# Reading a nanobody interface one edit at a time

Target, the PHA accumulation regulator DNA-binding N-terminal domain-containing protein, from Bacteria: MLEEKGTLPFGIERDGAVHRKYTLREQLVCDAIEVFDSDDAERAGKSDSFFGVCVMAQRLSVDGIPQEEITTALLMTMRQTDFNELAAADKRLEEKRRTFRGAAEAAAKAPDSVGEAGA

Starting nanobody, numbered sequentially along the chain rather than by an antibody scheme: QVQLQESGGGLVQPGGSLRLSCSASGSTNIIGLMGWYRQALGKQRELVANISLGGRTKYIDSVKGRFTISRDNAKNMVYLQMNSLKPEDTAVYFCNAFVIIFGGSAYPLGYWGQGTQVTVSS

Predicted starting complex, target first:
Amino acid sequence: MLEEKGTLPFGIERDGAVHRKYTLREQLVCDAIEVFDSDDAERAGKSDSFFGVCVMAQRLSVDGIPQEEITTALLMTMRQTDFNELAAADKRLEEKRRTFRGAAEAAAKAPDSVGEAGA
Amino acid sequence: QVQLQESGGGLVQPGGSLRLSCSASGSTNIIGLMGWYRQALGKQRELVANISLGGRTKYIDSVKGRFTISRDNAKNMVYLQMNSLKPEDTAVYFCNAFVIIFGGSAYPLGYWGQGTQVTVSS
């Protein structure tokens, strides 16, 4: 499973502590389905932007914050600078996915195994 | 392309019942949310009820306890059982579905039926 790790510029406050280290995993099929099983379903159906935040909440983890607290509501309260970091991480994850696919296709065409390609 | 077809509308006396049906056909992967909206003459279209793939339901307050939404995932059908009908329930009822489109990033795409008239009059 592909992931991107990083540090939120400001971080999320919980019980007086600020949590900044995050992992963003690649999107899975279940992420979109679970949005429609939630209280956010109607709004998510009508707004691509809001749908995207809901899916982001499924994919994000933050060190020191229980996963059940990483909700759409929490993400909607993030400072724009912190959310921009997540958006940038998502872009890096997409580029990493394309680089990984290109290396896999090159390895499939080569007679011998090809070493791991760098990012 | 998903096509939605409603049936079951008609004329009924106050206190009566109707059951609306909507079938979804065409090339569909997963329909995440299905539901019913209504539009009375001169009014904006409003939600009546919806139901998720997992069976989670939502109703507007004015129909709670009188209307029941249900879904048959195997047949891609959604139903609205309307009991204790009132003149204020008179409207065109539209089937709605949000289909999840999978590709690079998943996104929703909404579809609407043509509507079926429900008239409640003494």

The structures here are computed models, and every effect on binding is likewise a computational estimate, drawn from how a structure prediction model scored the interface; none of it is measured.

## 1. F to Y at position 98

What happens when F98, in the binder's CDR3 loop, becomes tyrosine, a ring of nearly the same size with a hydroxyl added? The mutant is predicted to bind better than the starting design, so Y98 enters the baseline. In the starting design, F98 lies against the target's F36 and G45, and Y98 rests on the same two residues. The listed contacts therefore don't show where the gain comes from. One inference is that this spot wants an aromatic ring and tolerates some added polarity at its edge.

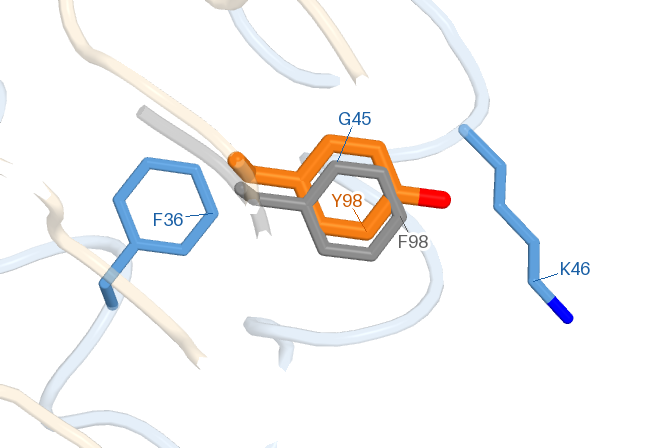
Close-up of F98Y, with the old side chain in gray, the new one in orange and the target's F36, G45 and K46 in blue. Each close-up shows one of several predicted models, with close polar atoms joined by dashes; the discussion ignores those that don't recur across predictions.

## 2. G to D at position 104

Further along CDR3 sits G104, which has no side chain. What does an aspartate do there? It is predicted to improve binding, and D104 joins Y98 in the baseline. The glycine makes only slight contact with the target's E94 and R97. The aspartate forms a salt bridge with R97, and its backbone hydrogen-bonds to the same residue. It also sits against E94, another acid, which should count against it. The likely reading is that the attraction to arginine outweighs the repulsion from E94.

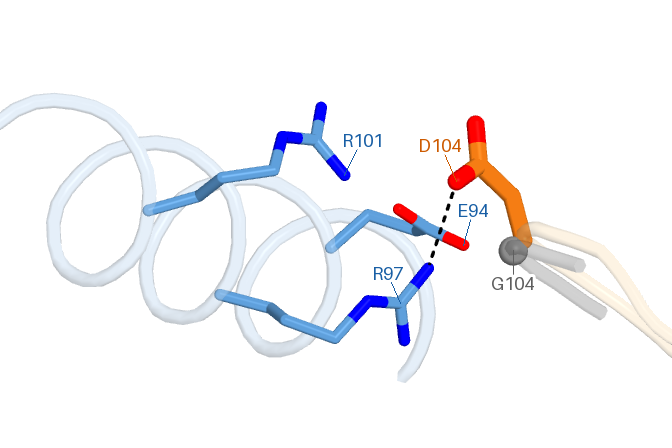
Close-up of G104D beside the target's E94, R97 and R101.

## 3. L to W at position 33

Could L33, in CDR1, give way to tryptophan, which is also greasy but much larger? This mutant is predicted to bind far worse, and the baseline keeps its leucine. L33 nestles against F36 and A41 on a target helix. With W33 the model finds no dependable placement for the binder, so there are no new contacts to interpret. A plausible reason is bulk: the space beside F36 and A41 may not have room for a double ring.

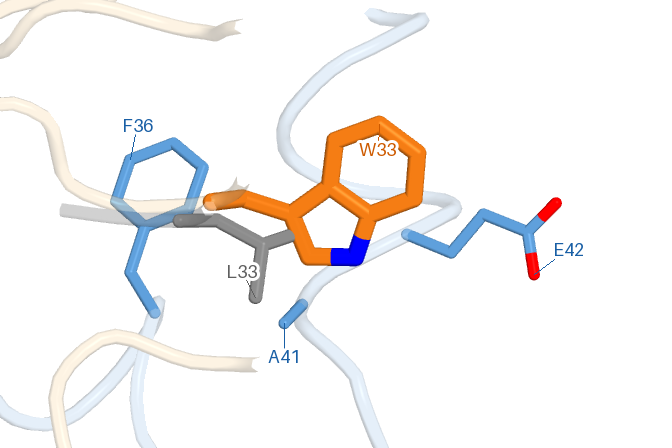
Close-up of L33W beside the target's F36, A41 and E42.

## 4. D to Y at position 104, with P to F at position 108

What if two CDR3 positions turn aromatic together, D104 becoming tyrosine and P108 becoming phenylalanine? The double mutant is predicted to bind far worse than the baseline, which stays unchanged. In the baseline, D104 holds its salt bridge with the target's R97, while P108 is in contact with F36, G45 and F51. The model gives no reliable pose for the pair. Losing the negative charge beside R97 may hurt, but with both edits made at once, the damage can't be assigned to either one.

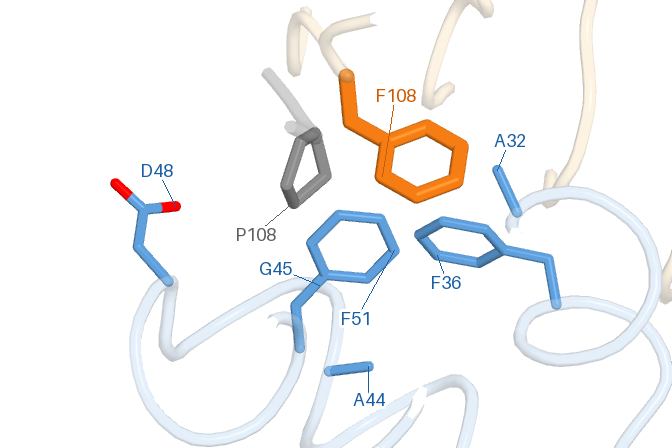
Close-up of P108F from this double mutant, beside the target's A32, F36, A44, G45, D48 and F51.

## 5. S to R at position 105

Next to D104 is S105, small and polar. Does a long, positively charged arginine serve better in its place? It is predicted to bind worse, so the serine remains. S105 only grazes the target's Q27. R105 reaches D90 and forms a salt bridge, but it also comes close to R59, a target residue of the same charge. Elsewhere, the binder's N50 loses a hydrogen bond to E42, and K58 no longer rests against that residue. The new attraction probably doesn't repay the repulsion and the contacts lost.

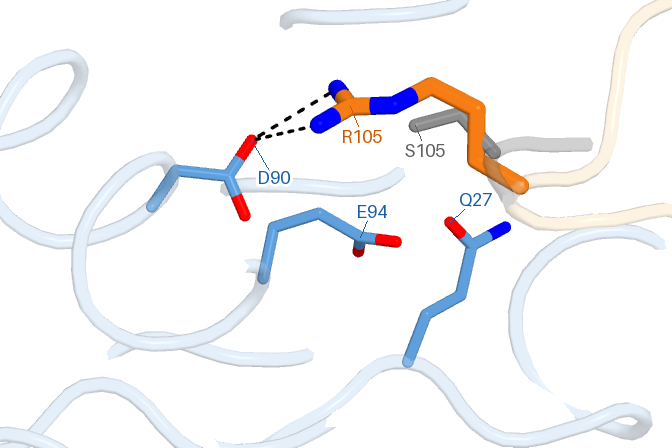
Close-up of S105R beside the target's Q27, D90 and E94.

## 6. Y to D at position 98

Position 98 now holds tyrosine. Can an aspartate, small and negatively charged, stand in for it? Binding is predicted to be far worse, and Y98 stays in the baseline. The tyrosine ring covers F36 and G45 on the target. For the aspartate mutant the model settles on no trustworthy arrangement. The likely trouble is that an acid offers no ring to lay against F36 and puts a charge where the neighbor is greasy.

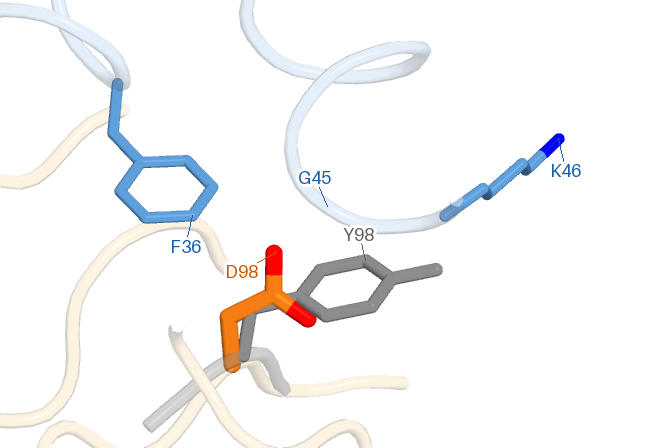
Close-up of Y98D, laid onto the earlier design's pose, with the target's F36, G45 and K46.

## 7. L to I at position 33

Back in CDR1, how much does it matter if L33 becomes isoleucine, which has the same atoms in a different branching pattern? A great deal, according to the model: the mutant is predicted to bind far worse, and the baseline is kept. L33 touches F36 and A41, and the isoleucine version yields no dependable pose. Size and greasiness are essentially unchanged, so neither can explain the loss. The side chain's shape may matter here, though the contacts can't confirm it.

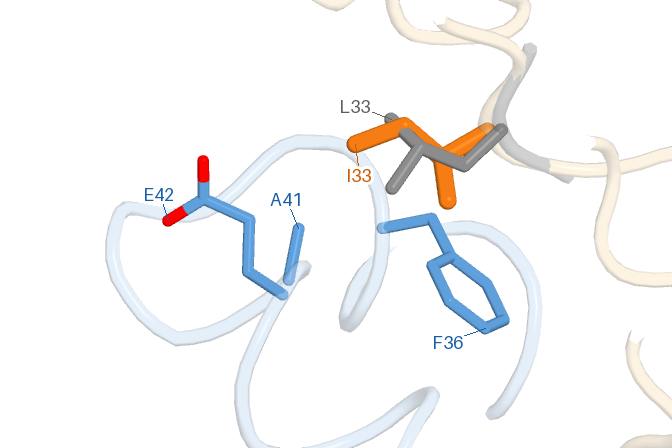
Close-up of L33I, laid onto the earlier design's pose, with the target's F36, A41 and E42.

## 8. P to R at position 108

What does an arginine do at position 108 in CDR3, where the baseline has a compact, uncharged proline? The prediction is far worse binding, so P108 stays. The result is striking because the arginine makes plenty of contacts. Its side chain hydrogen-bonds to the backbone of the target's A44, G45 and K46, and it lies against G45, S47, D48 and F51. Yet it gives up F36. In CDR2, N50 loses its hydrogen bond to E42, and S52 and R56 lose their packing against D37. Perhaps the long, charged side chain suits this partly greasy site poorly and disturbs the rest of the interface.

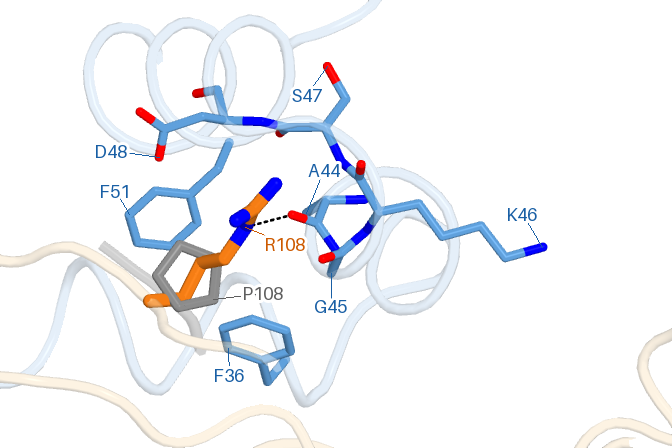
Close-up of P108R beside the target's F36, A44, G45, K46, S47, D48 and F51.

## 9. Y to N at position 107

The neighboring residue is Y107. Does the interface notice if this large ring becomes a small, polar asparagine? It does: the mutant is predicted to bind far worse, and the tyrosine is retained. Y107 makes only slight contact with the target's F51, and the asparagine version has no reliable pose. So light a contact doesn't account for so large a loss. The ring may instead help CDR3 keep its shape, but nothing in the contacts tests that idea.

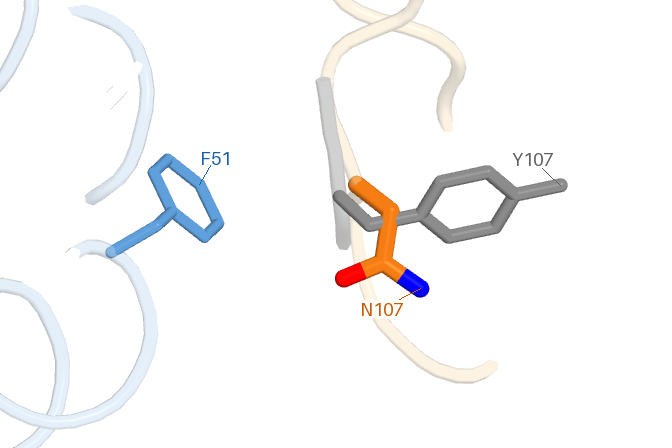
Close-up of Y107N beside the target's F51.

## 10. N to G at position 29, with G to L at position 54

Now two loops change together: N29 in CDR1 becomes glycine, and G54 in CDR2 becomes leucine. What does the pair do? It is predicted to bind better than the baseline, and both edits are carried forward. Position 29 has no steady contact with the target before or after. At position 54, the glycine hardly meets D37, whereas the leucine lies against both I33 and D37. Greasy contact with I33 is a reasonable source of the gain, but this mutant alone can't separate the two edits.

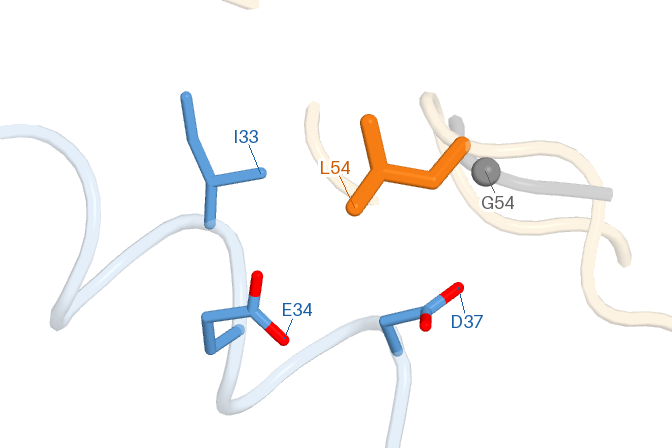
Close-up of G54L from this double mutant, beside the target's I33, E34 and D37.

## 11. P to L at position 108

Would leucine, greasy and uncharged like proline but more flexible, work at position 108? The mutant is predicted to bind far worse, leaving P108 in the baseline. The proline sits against F36, G45 and F51, and with leucine the model loses confidence in any pose. Since leucine is itself greasy, greasiness alone evidently isn't enough at this position. The contacts don't reveal what else is missing.

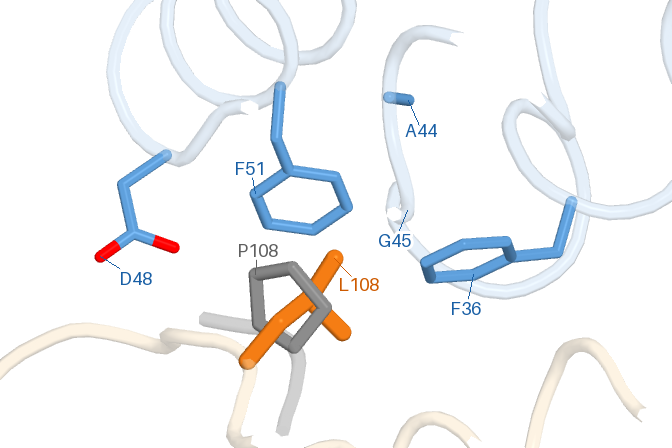
Close-up of P108L beside the target's F36, A44, G45, D48 and F51.

## 12. R to K at position 56

In CDR2, R56 carries a positive charge. Is lysine, with the same charge on a slimmer side chain, an equal substitute? Very nearly: predicted binding is about the same, and the baseline keeps its arginine. R56 hydrogen-bonds to the backbone of the target's D37, touches D37 and S38, and forms a salt bridge with D39. K56 keeps the salt bridge and the contact with D37 but loses the hydrogen bond and S38. The shared attraction to D39 may be what matters most.

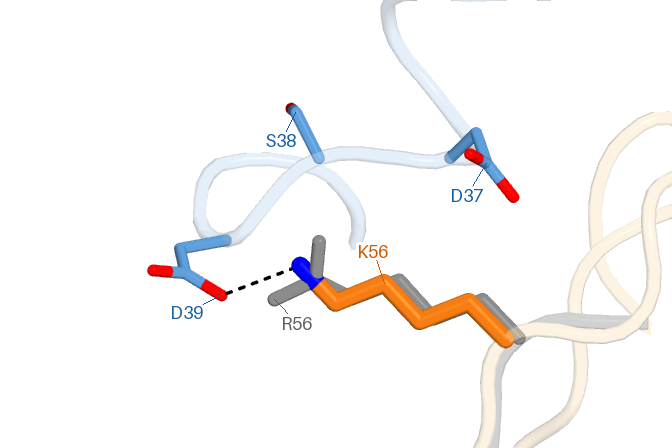
Close-up of R56K beside the target's D37, S38 and D39.

## 13. S to H at position 52, with A to Q at position 106

What follows when two small residues grow, S52 in CDR2 to histidine and A106 in CDR3 to glutamine? This double mutant is predicted to bind far worse, and neither edit is kept. S52 hydrogen-bonds to the target's D37, while A106 lightly touches Q27, A32 and F51. The model finds no dependable pose for the pair. Both replacements are larger, so crowding is a fair suspicion, but the result can't say at which position.

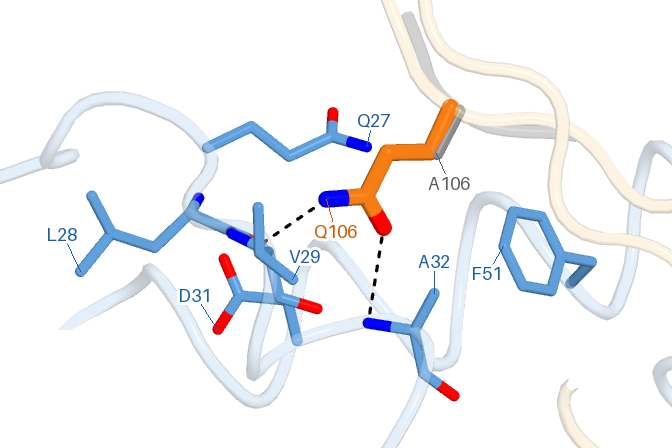
Close-up of A106Q from this double mutant, beside the target's Q27, L28, V29, D31, A32 and F51.

## 14. L to G at position 54

What if L54 goes back to glycine while G29 stays? The mutant is predicted to bind worse, so the leucine remains. Contact with I33 disappears, and only a slight touch on D37 is left. Because G29 is present in both designs, this loss belongs to position 54 alone. It supports the view that a greasy side chain beside I33 helps.

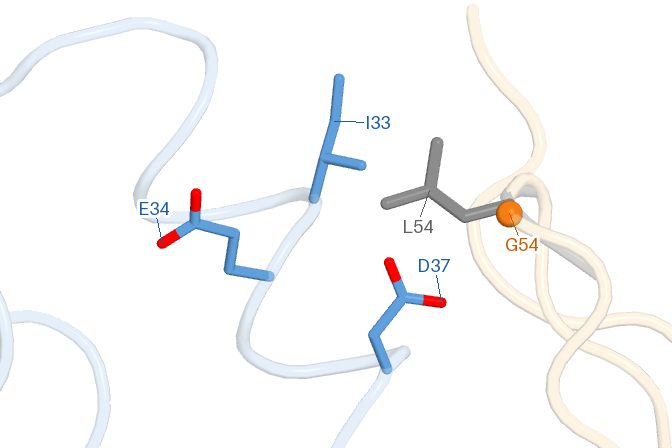
Close-up of L54G beside the target's I33, E34 and D37.

## 15. L to K at position 53, with L to S at position 54

Can polar residues do the work of two adjacent leucines in CDR2, with K53 and S54 replacing L53 and L54? Binding is predicted to be worse, and both leucines stay. In the baseline, each of them lies against the target's I33, and L54 also meets D37. S54 gains a hydrogen bond to D37, and K53 just reaches the same residue, but neither touches I33. The new polar contacts probably don't make up for the greasy ones, although the share due to each edit is unknown.

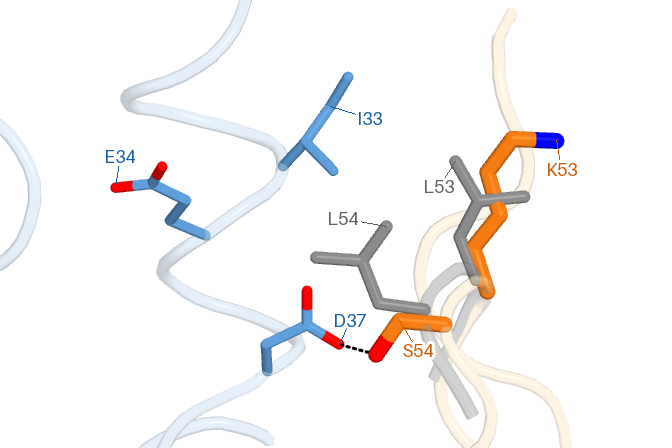
Close-up of L53K and L54S beside the target's I33, E34 and D37.

## 16. P to F at position 108

Phenylalanine has been tried at position 108 only alongside another edit. How does it do alone? It is predicted to bind far worse, and P108 stays. F108 keeps all the proline's contacts, with F36, G45 and F51, and adds A44. The contacts therefore don't explain the loss. Extra bulk is one possible cause, and the result shows that touching the right residues is no guarantee.

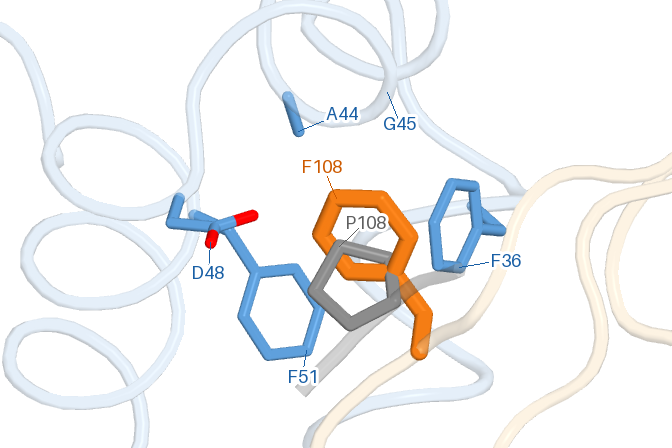
Close-up of P108F beside the target's F36, A44, G45, D48 and F51.

## The final design

The best design overall is the mutant from section 10, which carries F98Y, G104D, N29G and G54L. It is predicted to bind far better than the starting nanobody, with moderate confidence in the modelled interface.

Final nanobody: QVQLQESGGGLVQPGGSLRLSCSASGSTGIIGLMGWYRQALGKQRELVANISLLGRTKYIDSVKGRFTISRDNAKNMVYLQMNSLKPEDTAVYFCNAYVIIFGDSAYPLGYWGQGTQVTVSS

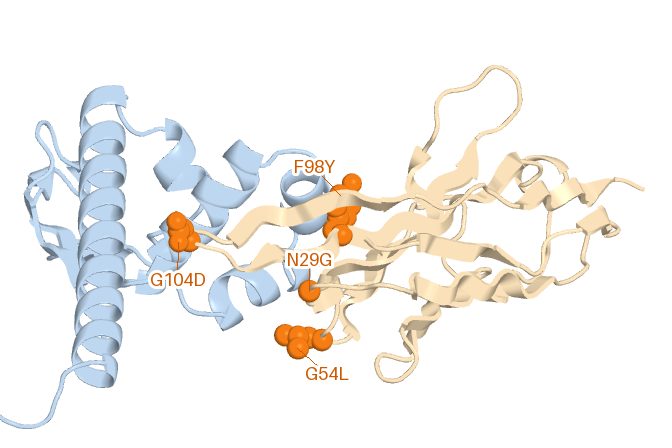
The whole final complex, with the target in pale blue, the binder in pale orange and the side chains that differ from the start as orange spheres.

## What this target wants from a binder

The predictions favor a greasy center with charges matched around it. At the center is the target's F36, met by the binder's L33, Y98, I100 and P108. Position 33 favors leucine: both tryptophan and isoleucine fare far worse. Position 98 favors an aromatic ring, with tyrosine ahead of phenylalanine and aspartate far behind. Position 108 favors proline, since arginine, leucine and phenylalanine all fail badly there, even when contacts are plentiful. I100 and F102 add greasy contacts near A32 and V29 but are never tested.

In CDR2, leucine at position 54 is favored over glycine for its contact with I33. L53 touches I33 too, but it is tested only together with position 54. Position 56 needs a positive charge facing D39, and arginine and lysine serve about equally. K58 pairs with E42, and S52 hydrogen-bonds to D37; the first is untested, and the second changes only alongside A106.

At position 104, an acid is favored over glycine near the target's arginines, and in the final model it pairs with R98. Tyrosine there is never tried alone. Y107 is worth keeping despite its slight contact. The benefit of G29 remains unproven.

What to avoid is an acid against F36, an arginine at position 105 near R59, and polar replacements for the leucines beside I33. More broadly, a new contact is not a gain in itself: several mutants add contacts and are still predicted to bind worse.